Client: The target is gas vesicle protein K, from bacteria. Its site is mostly helical, with nonpolar side chains alongside glutamines and arginines.

Target sequence: MQRAARPPRWNADPEEVRRAVLKLVLTLVELIRQLLERQAIRRMEAGTLTDDETESVGLALMRLHETIQDLARDFDISPDELNLDLGPAGKLM

Starting 66-residue minibinder: EFSIAEAFVLLYGDAGDEELRENFDEVKEEYAEENPDVDPPLLSFIFETLFDLFIDYLRRYRRRRQ

This is the structural model for those sequences.
Amino acid sequence: MQRAARPPRWNADPEEVRRAVLKLVLTLVELIRQLLERQAIRRMEAGTLTDDETESVGLALMRLHETIQDLARDFDISPDELNLDLGPAGKLM
Amino acid sequence: EFSIAEAFVLLYGDAGDEELRENFDEVKEEYAEENPDVDPPLLSFIFETLFDLFIDYLRRYRRRRQ
């Protein structure tokens, strides 16, 4: 890691560590949401879901999306940060 | 109340391995296009890990239905 790396932290700020962990977890949950959404679209196009099943899945995915957005907002994590970019730490791995 | 776990089982419970693989590959490709700075080996590792977890969960789910 040779570009713009931040200095190593001797005493990790608990708030910073908590935020980084939350960012990672929310990114993984967002990936799971996209996997479920893609399969839901596939099933709807194939006609293999009843109307009730389609509504139930849609509501569950909408609630998941809203929860991800609410948690990100509560912790000042922007939508651009919900990716797998771990910054300098990710590049050191 | 319909949970995410119930949605997963509804959507993937009868999916064969090939259908699961196709869905995962499509989502990974779209994610890579939208996030070009993500390290490709890291992205592949994460998606393969998720695939293995989905397969393991589905195998357990199907056994309990017998």

How do they meet?

Consultant: Binder helix 1 lies against target L36, Q39 and V57, helix 2 against L35, R38 and R42, and helix 3 against L31 and I32. All structures and binding changes here are computed, and none is confirmed by measurement. Each variant is compared with the working design, the best so far, and its mutations are dropped unless it improves on it.

Client: What does L10A+A15Q+F24I do?

Consultant: It is predicted to be harmful. Binder L10 rests against target L49, E53 and V57, whereas alanine reaches only E53. Binder Q15 merely grazes the target, and I24 still meets target L35. Lost nonpolar coverage is a plausible cause, though no mutation is isolated.

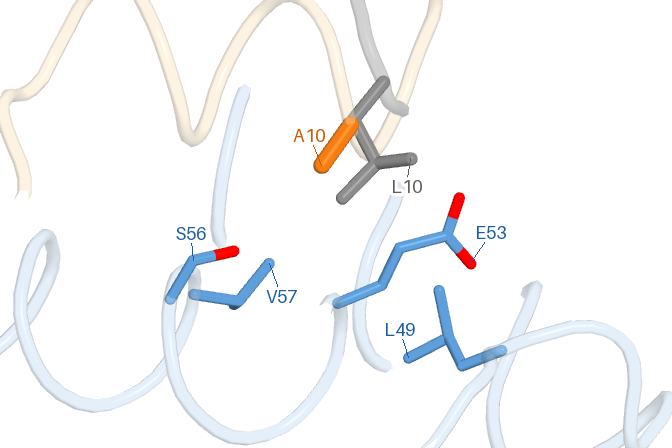
Binder L10A near target L49, E53, S56 and V57, with the old side chain gray, the new one orange and target residues blue. Dashes in these pictures mark polar contacts in a single prediction; the text follows the consensus of the predictions, so the two can differ.

Client: And E22D+F47H?

Consultant: That variant is inferior by the score. The shorter aspartate loses binder E22's salt bridge to target R42, and the more polar histidine loses F47's contact with target L31. Either could matter.

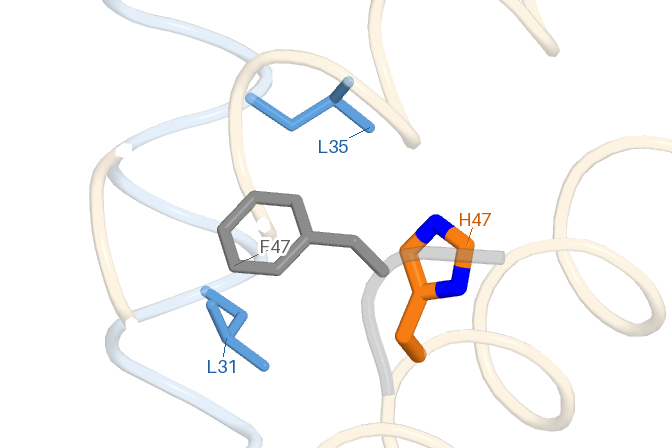
Binder F47H beside target L31 and L35.

Client: What about E22R+L43G?

Consultant: It is predicted to be harmless but no improvement, so the starting design stays. The bridge to target R42 goes, as does binder L43's faint contact with target L84, and the binder shifts. That bridge seems dispensable here.

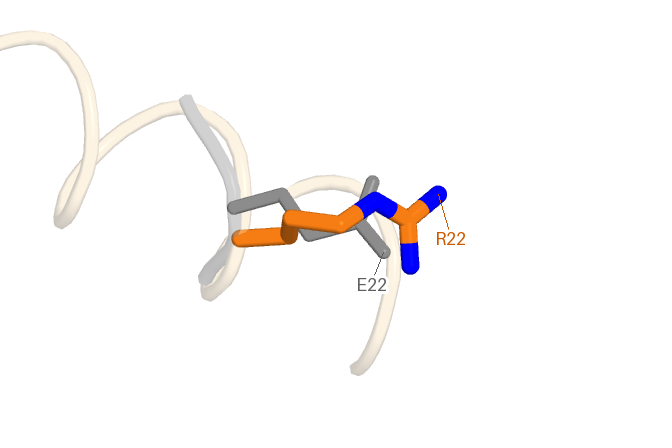
Binder E22R, with the old binder overlaid on the new pose and no target residue near enough to draw.

Client: How does F2M+A7M+D14P fare?

Consultant: It is more likely to bind, by the model, and becomes the working design. Binder A7 only brushes target A60, while M7 reaches L36, A60 and L61, suggesting that its long, flexible side chain fills nonpolar space. Binder M2 keeps target V57 but gives up S56 and a backbone hydrogen bond to R63, and binder P14 grazes target R43. The credit belongs to the set.

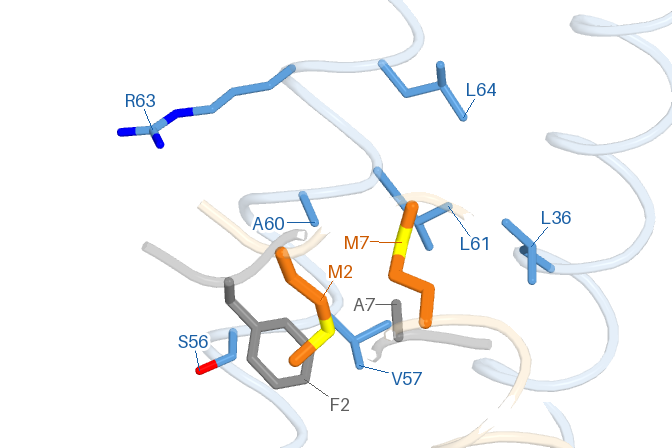
Binder F2M and A7M among target L36, V57, A60, L61 and R63.

Client: What happens with M2V+V27Q?

Consultant: It is far inferior by the score. Binder V2 loses methionine's packing against target V57. Binder V27 lies against target Q34, L35 and R38; glutamine adds hydrogen bonds but loses R38. Those bonds may not repay the cost of taking an amide out of water.

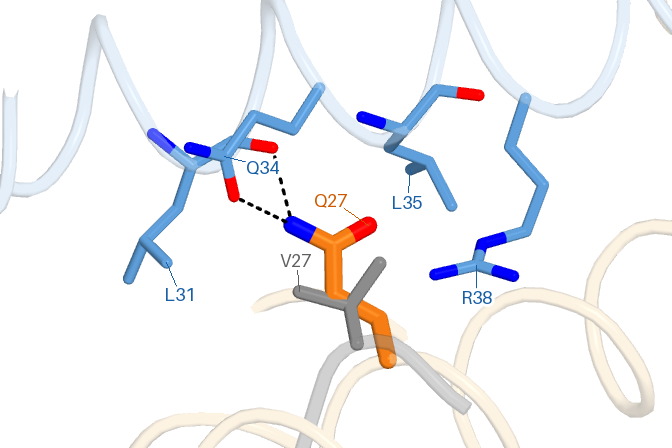
Binder V27Q beside target L31, Q34, L35 and R38.

Client: And F24Y+L50S?

Consultant: The pair is predicted to be harmful. Binder residue 24 meets target L35 with either ring, but S50 loses leucine's contact with target L28, and binder V27 leaves target L35. A small polar serine probably suits these leucines poorly.

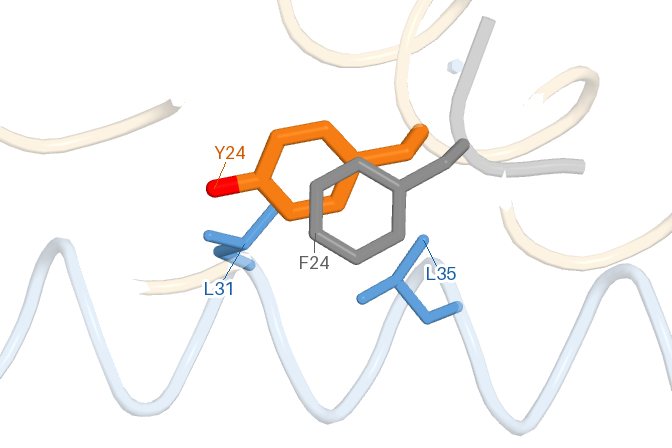
Binder F24Y beside target L31 and L35.

Client: What of L11N+E22P+Y31F+L50V?

Consultant: By the model, it is far less likely to bind. It has no reliable placement, so its contacts are unknown. Binder L11 normally nestles among target L36, Q39, A40, L49 and V57, where polar asparagine could be costly. Proline may also disturb binder helix 2.

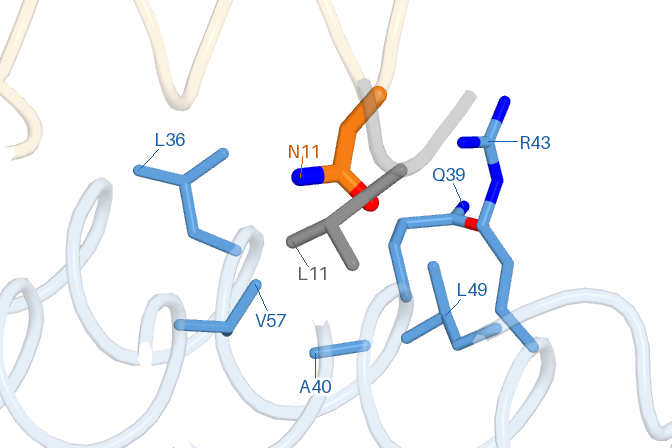
Binder L11N with target L36, Q39, A40, R43, L49 and V57.

Client: How about V27E+Y31S?

Consultant: It is predicted to be very harmful, and again its position on the target is uncertain. Glutamate puts a charge where binder V27 covers target L35, and serine removes the ring that meets target N83. Both could undermine helix 2's fit.

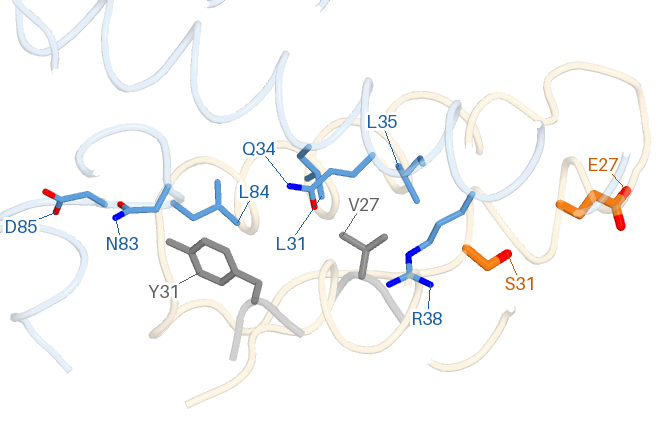
Binder V27E+Y31S overlaid on the earlier pose, near target Q34, L35, R38 and N83.

Client: What comes of L11I+N23D+Y31D?

Consultant: The score rates it far inferior. Binder I11 keeps most of leucine's contacts but misses target L49. Binder D23 trades hydrogen bonds with target Q39 and R42 for a salt bridge to R42, while binder E22 loses its own. Binder residue 31 moves from target N83 to L84 as the pose changes. A new charge pair apparently cannot offset the rest.

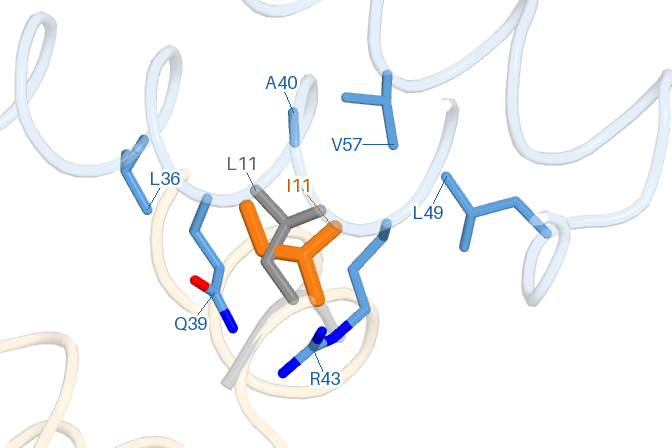
Binder L11I among target L36, Q39, A40, L49 and V57.

Client: And E18S+I46F?

Consultant: This pair is predicted to be helpful and enters the working design. Binder I46 has no stable target contact, but F46 reaches target L28 and L31. Binder residue 18 stays off the interface, so the ring covering those leucines is the likelier explanation, though it is not isolated.

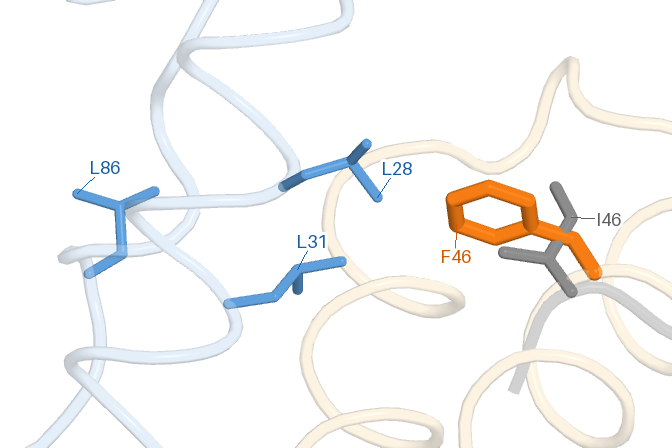
Binder I46F near target L28, L31 and L86.

Client: What does E1S+F24V+E34R+L50W do?

Consultant: It is superior by the score and becomes the working design. Binder residue 34 switches from target L86 to N83, and binder V24 keeps target L35. Binder S1 and W50 only skim the surface, the latter meeting target L28 less closely than leucine does. With contacts both gained and lost elsewhere, the interface offers no clear explanation.

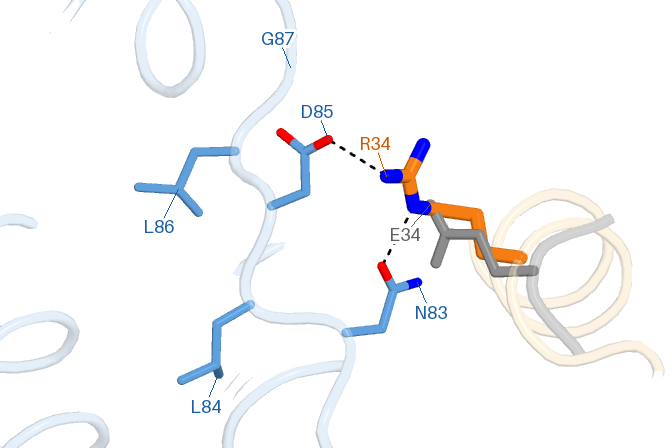
Binder E34R beside target N83 through G87.

Client: How does F8W+F51N fare?

Consultant: It is much less likely to bind, by the model. Binder W8 keeps target L36 and adds L35, but N51 gives up F51's contacts with target L28, L31 and I32. Uncovering that hydrophobic patch probably outweighs any gain.

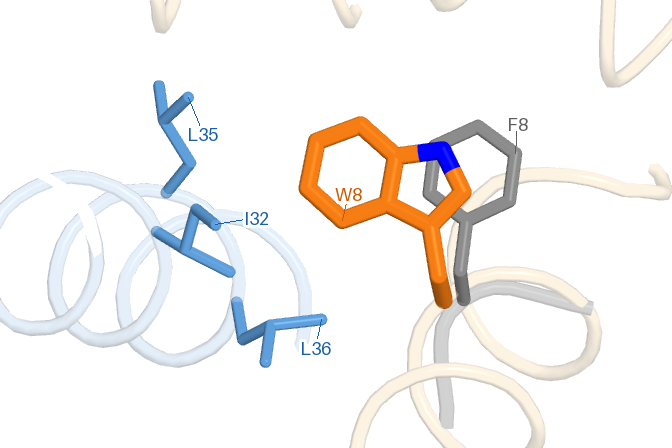
Binder F8W near target I32, L35 and L36.

Client: What about Y12H+N23V+R34T+F46Y?

Consultant: The set is predicted to be very harmful. Binder H12 and Y46 keep their predecessors' contacts, and T34 hydrogen-bonds to target N83. The clearest loss is at binder V23, whose side chain cannot make asparagine's hydrogen bonds to target Q39 and R42. That may contribute.

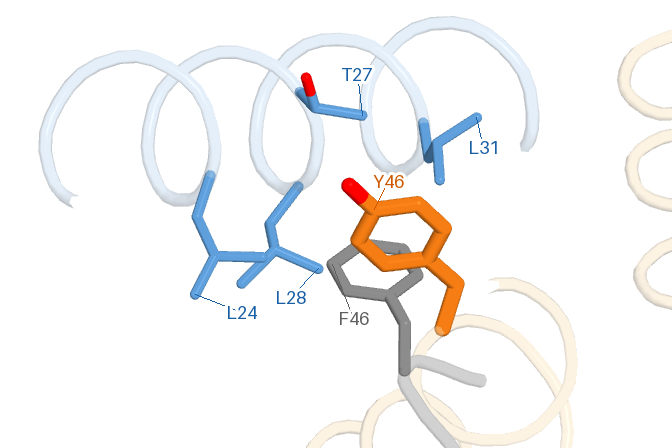
Binder F46Y near target L24, T27, L28 and L31, with the old binder overlaid on the new pose.

Client: And L11K+F46M?

Consultant: By the score it is far inferior, with no dependable pose. Lysine brings a charge to binder L11's largely nonpolar seat, while methionine replaces the ring that now spans target L24, T27, L28 and L31. Both anchors may be weakened.

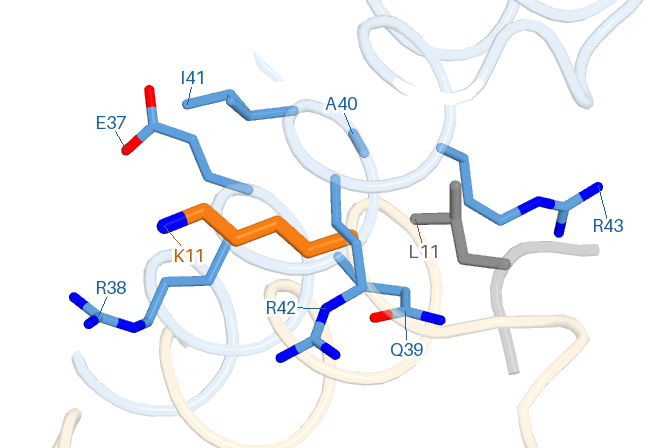
Binder L11K overlaid on the earlier pose, beside target E37 through R43.

Client: What happens with I4F+L10Y+E26D?

Consultant: The model makes it less likely to bind. Binder F4 extends beyond target L64 to V29, I32 and L36, binder Y10 adds a hydrogen bond to target E53, and binder D26 keeps the bridge to target R38. However, binder M2 leaves target S56 and V57, and binder L11 loses its backbone bond to target R43. The larger rings may unseat their neighbours.

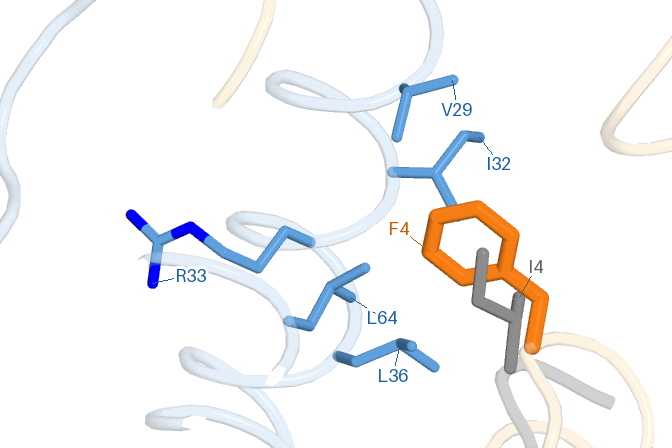
Binder I4F among target V29, I32, R33, L36 and L64.

Client: How about M7P+L20M?

Consultant: It is predicted to be strongly harmful. Binder P7 retains target A60 but loses L36 and L61, although binder M20 adds target Q39 to its L35 contact. Proline lacks both methionine's reach and a backbone NH, so it may also distort helix 1.

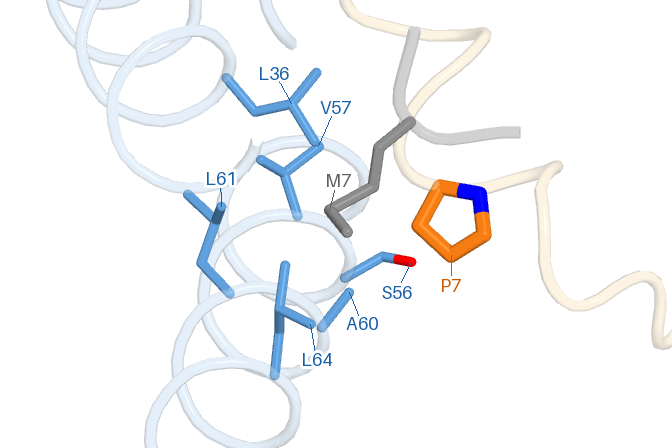
Binder M7P near target L36, V57, A60, L61 and L64.

Client: What of L10M+E22K+N23K?

Consultant: It is far less likely to bind, by the model. Binder M10 preserves leucine's contacts, but the lysines lose the salt bridge to target R42 and the hydrogen bonds to Q39 and R42. Binder K23 sits near target R38, and the binder shifts, plausibly through charge repulsion.

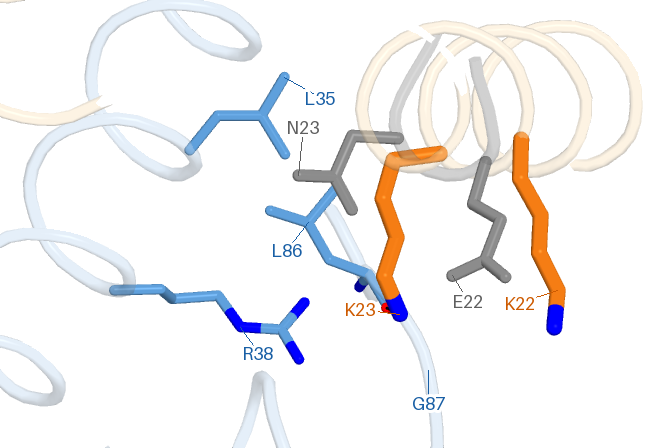
Binder E22K and N23K near target L35 and R38, with the old binder overlaid on the new pose.

Client: And Y12H+L20F+F46Y?

Consultant: That is far inferior by the score. Binder H12 loses tyrosine's packing and hydrogen bond with target L35, which binder F20 still touches. Binder Y46 bonds to target L24's backbone but leaves L28 and L31. Y12H and F46Y keep their contacts in the earlier variant containing both, so these losses cannot explain both results.

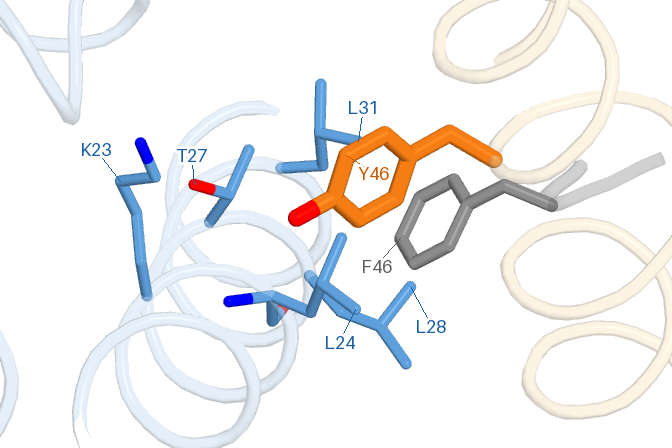
Binder F46Y near target K23, L24, T27, L28 and L31.

Client: Which design is best overall?

Consultant: The one combining F2M+A7M+D14P, E18S+I46F and E1S+F24V+E34R+L50W. By the model, it is far more likely to bind than the start, and its interface is confidently predicted.

Final sequence: SMSIAEMFVLLYGPAGDSELRENVDEVKEEYAERNPDVDPPLLSFFFETWFDLFIDYLRRYRRRRQ

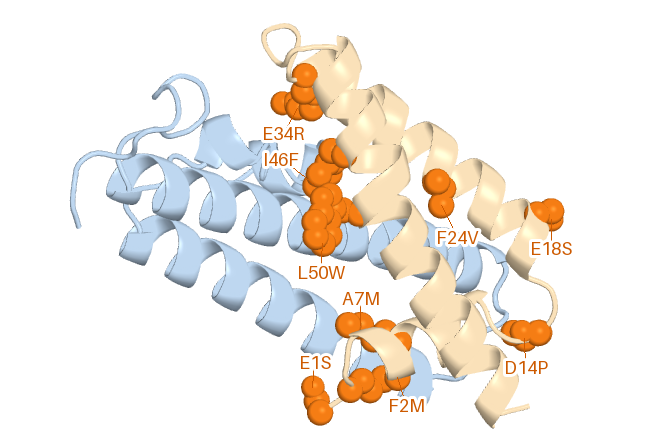
The final complex, with the target pale blue, the binder pale orange and side chains that differ from the start as orange spheres.

Client: What does this target want from a binder?

Consultant: The predictions favor broad hydrophobic coverage, although every variant mixes mutations, so individual preferences are inferences. On binder helix 1, that means a long nonpolar side chain like M7 against target L36, A60 and L61, leucine at 11 among target L36, A40, L49 and V57, and tyrosine at 12 on target L35. On helix 3, they favor phenylalanines at 46 and 51 over target L28 and L31.

On helix 2, they favor compact, nonpolar V27 against target L35, neutral N23 hydrogen-bonding to target Q39 and R42, and acidic residues facing target R38 and R42, though binder E22 appears replaceable.

They disfavor polar or charged replacements at the hydrophobic anchors, prolines within helices, lysine close to target R38, and extra bulk or hydrogen bonds gained at the expense of existing packing.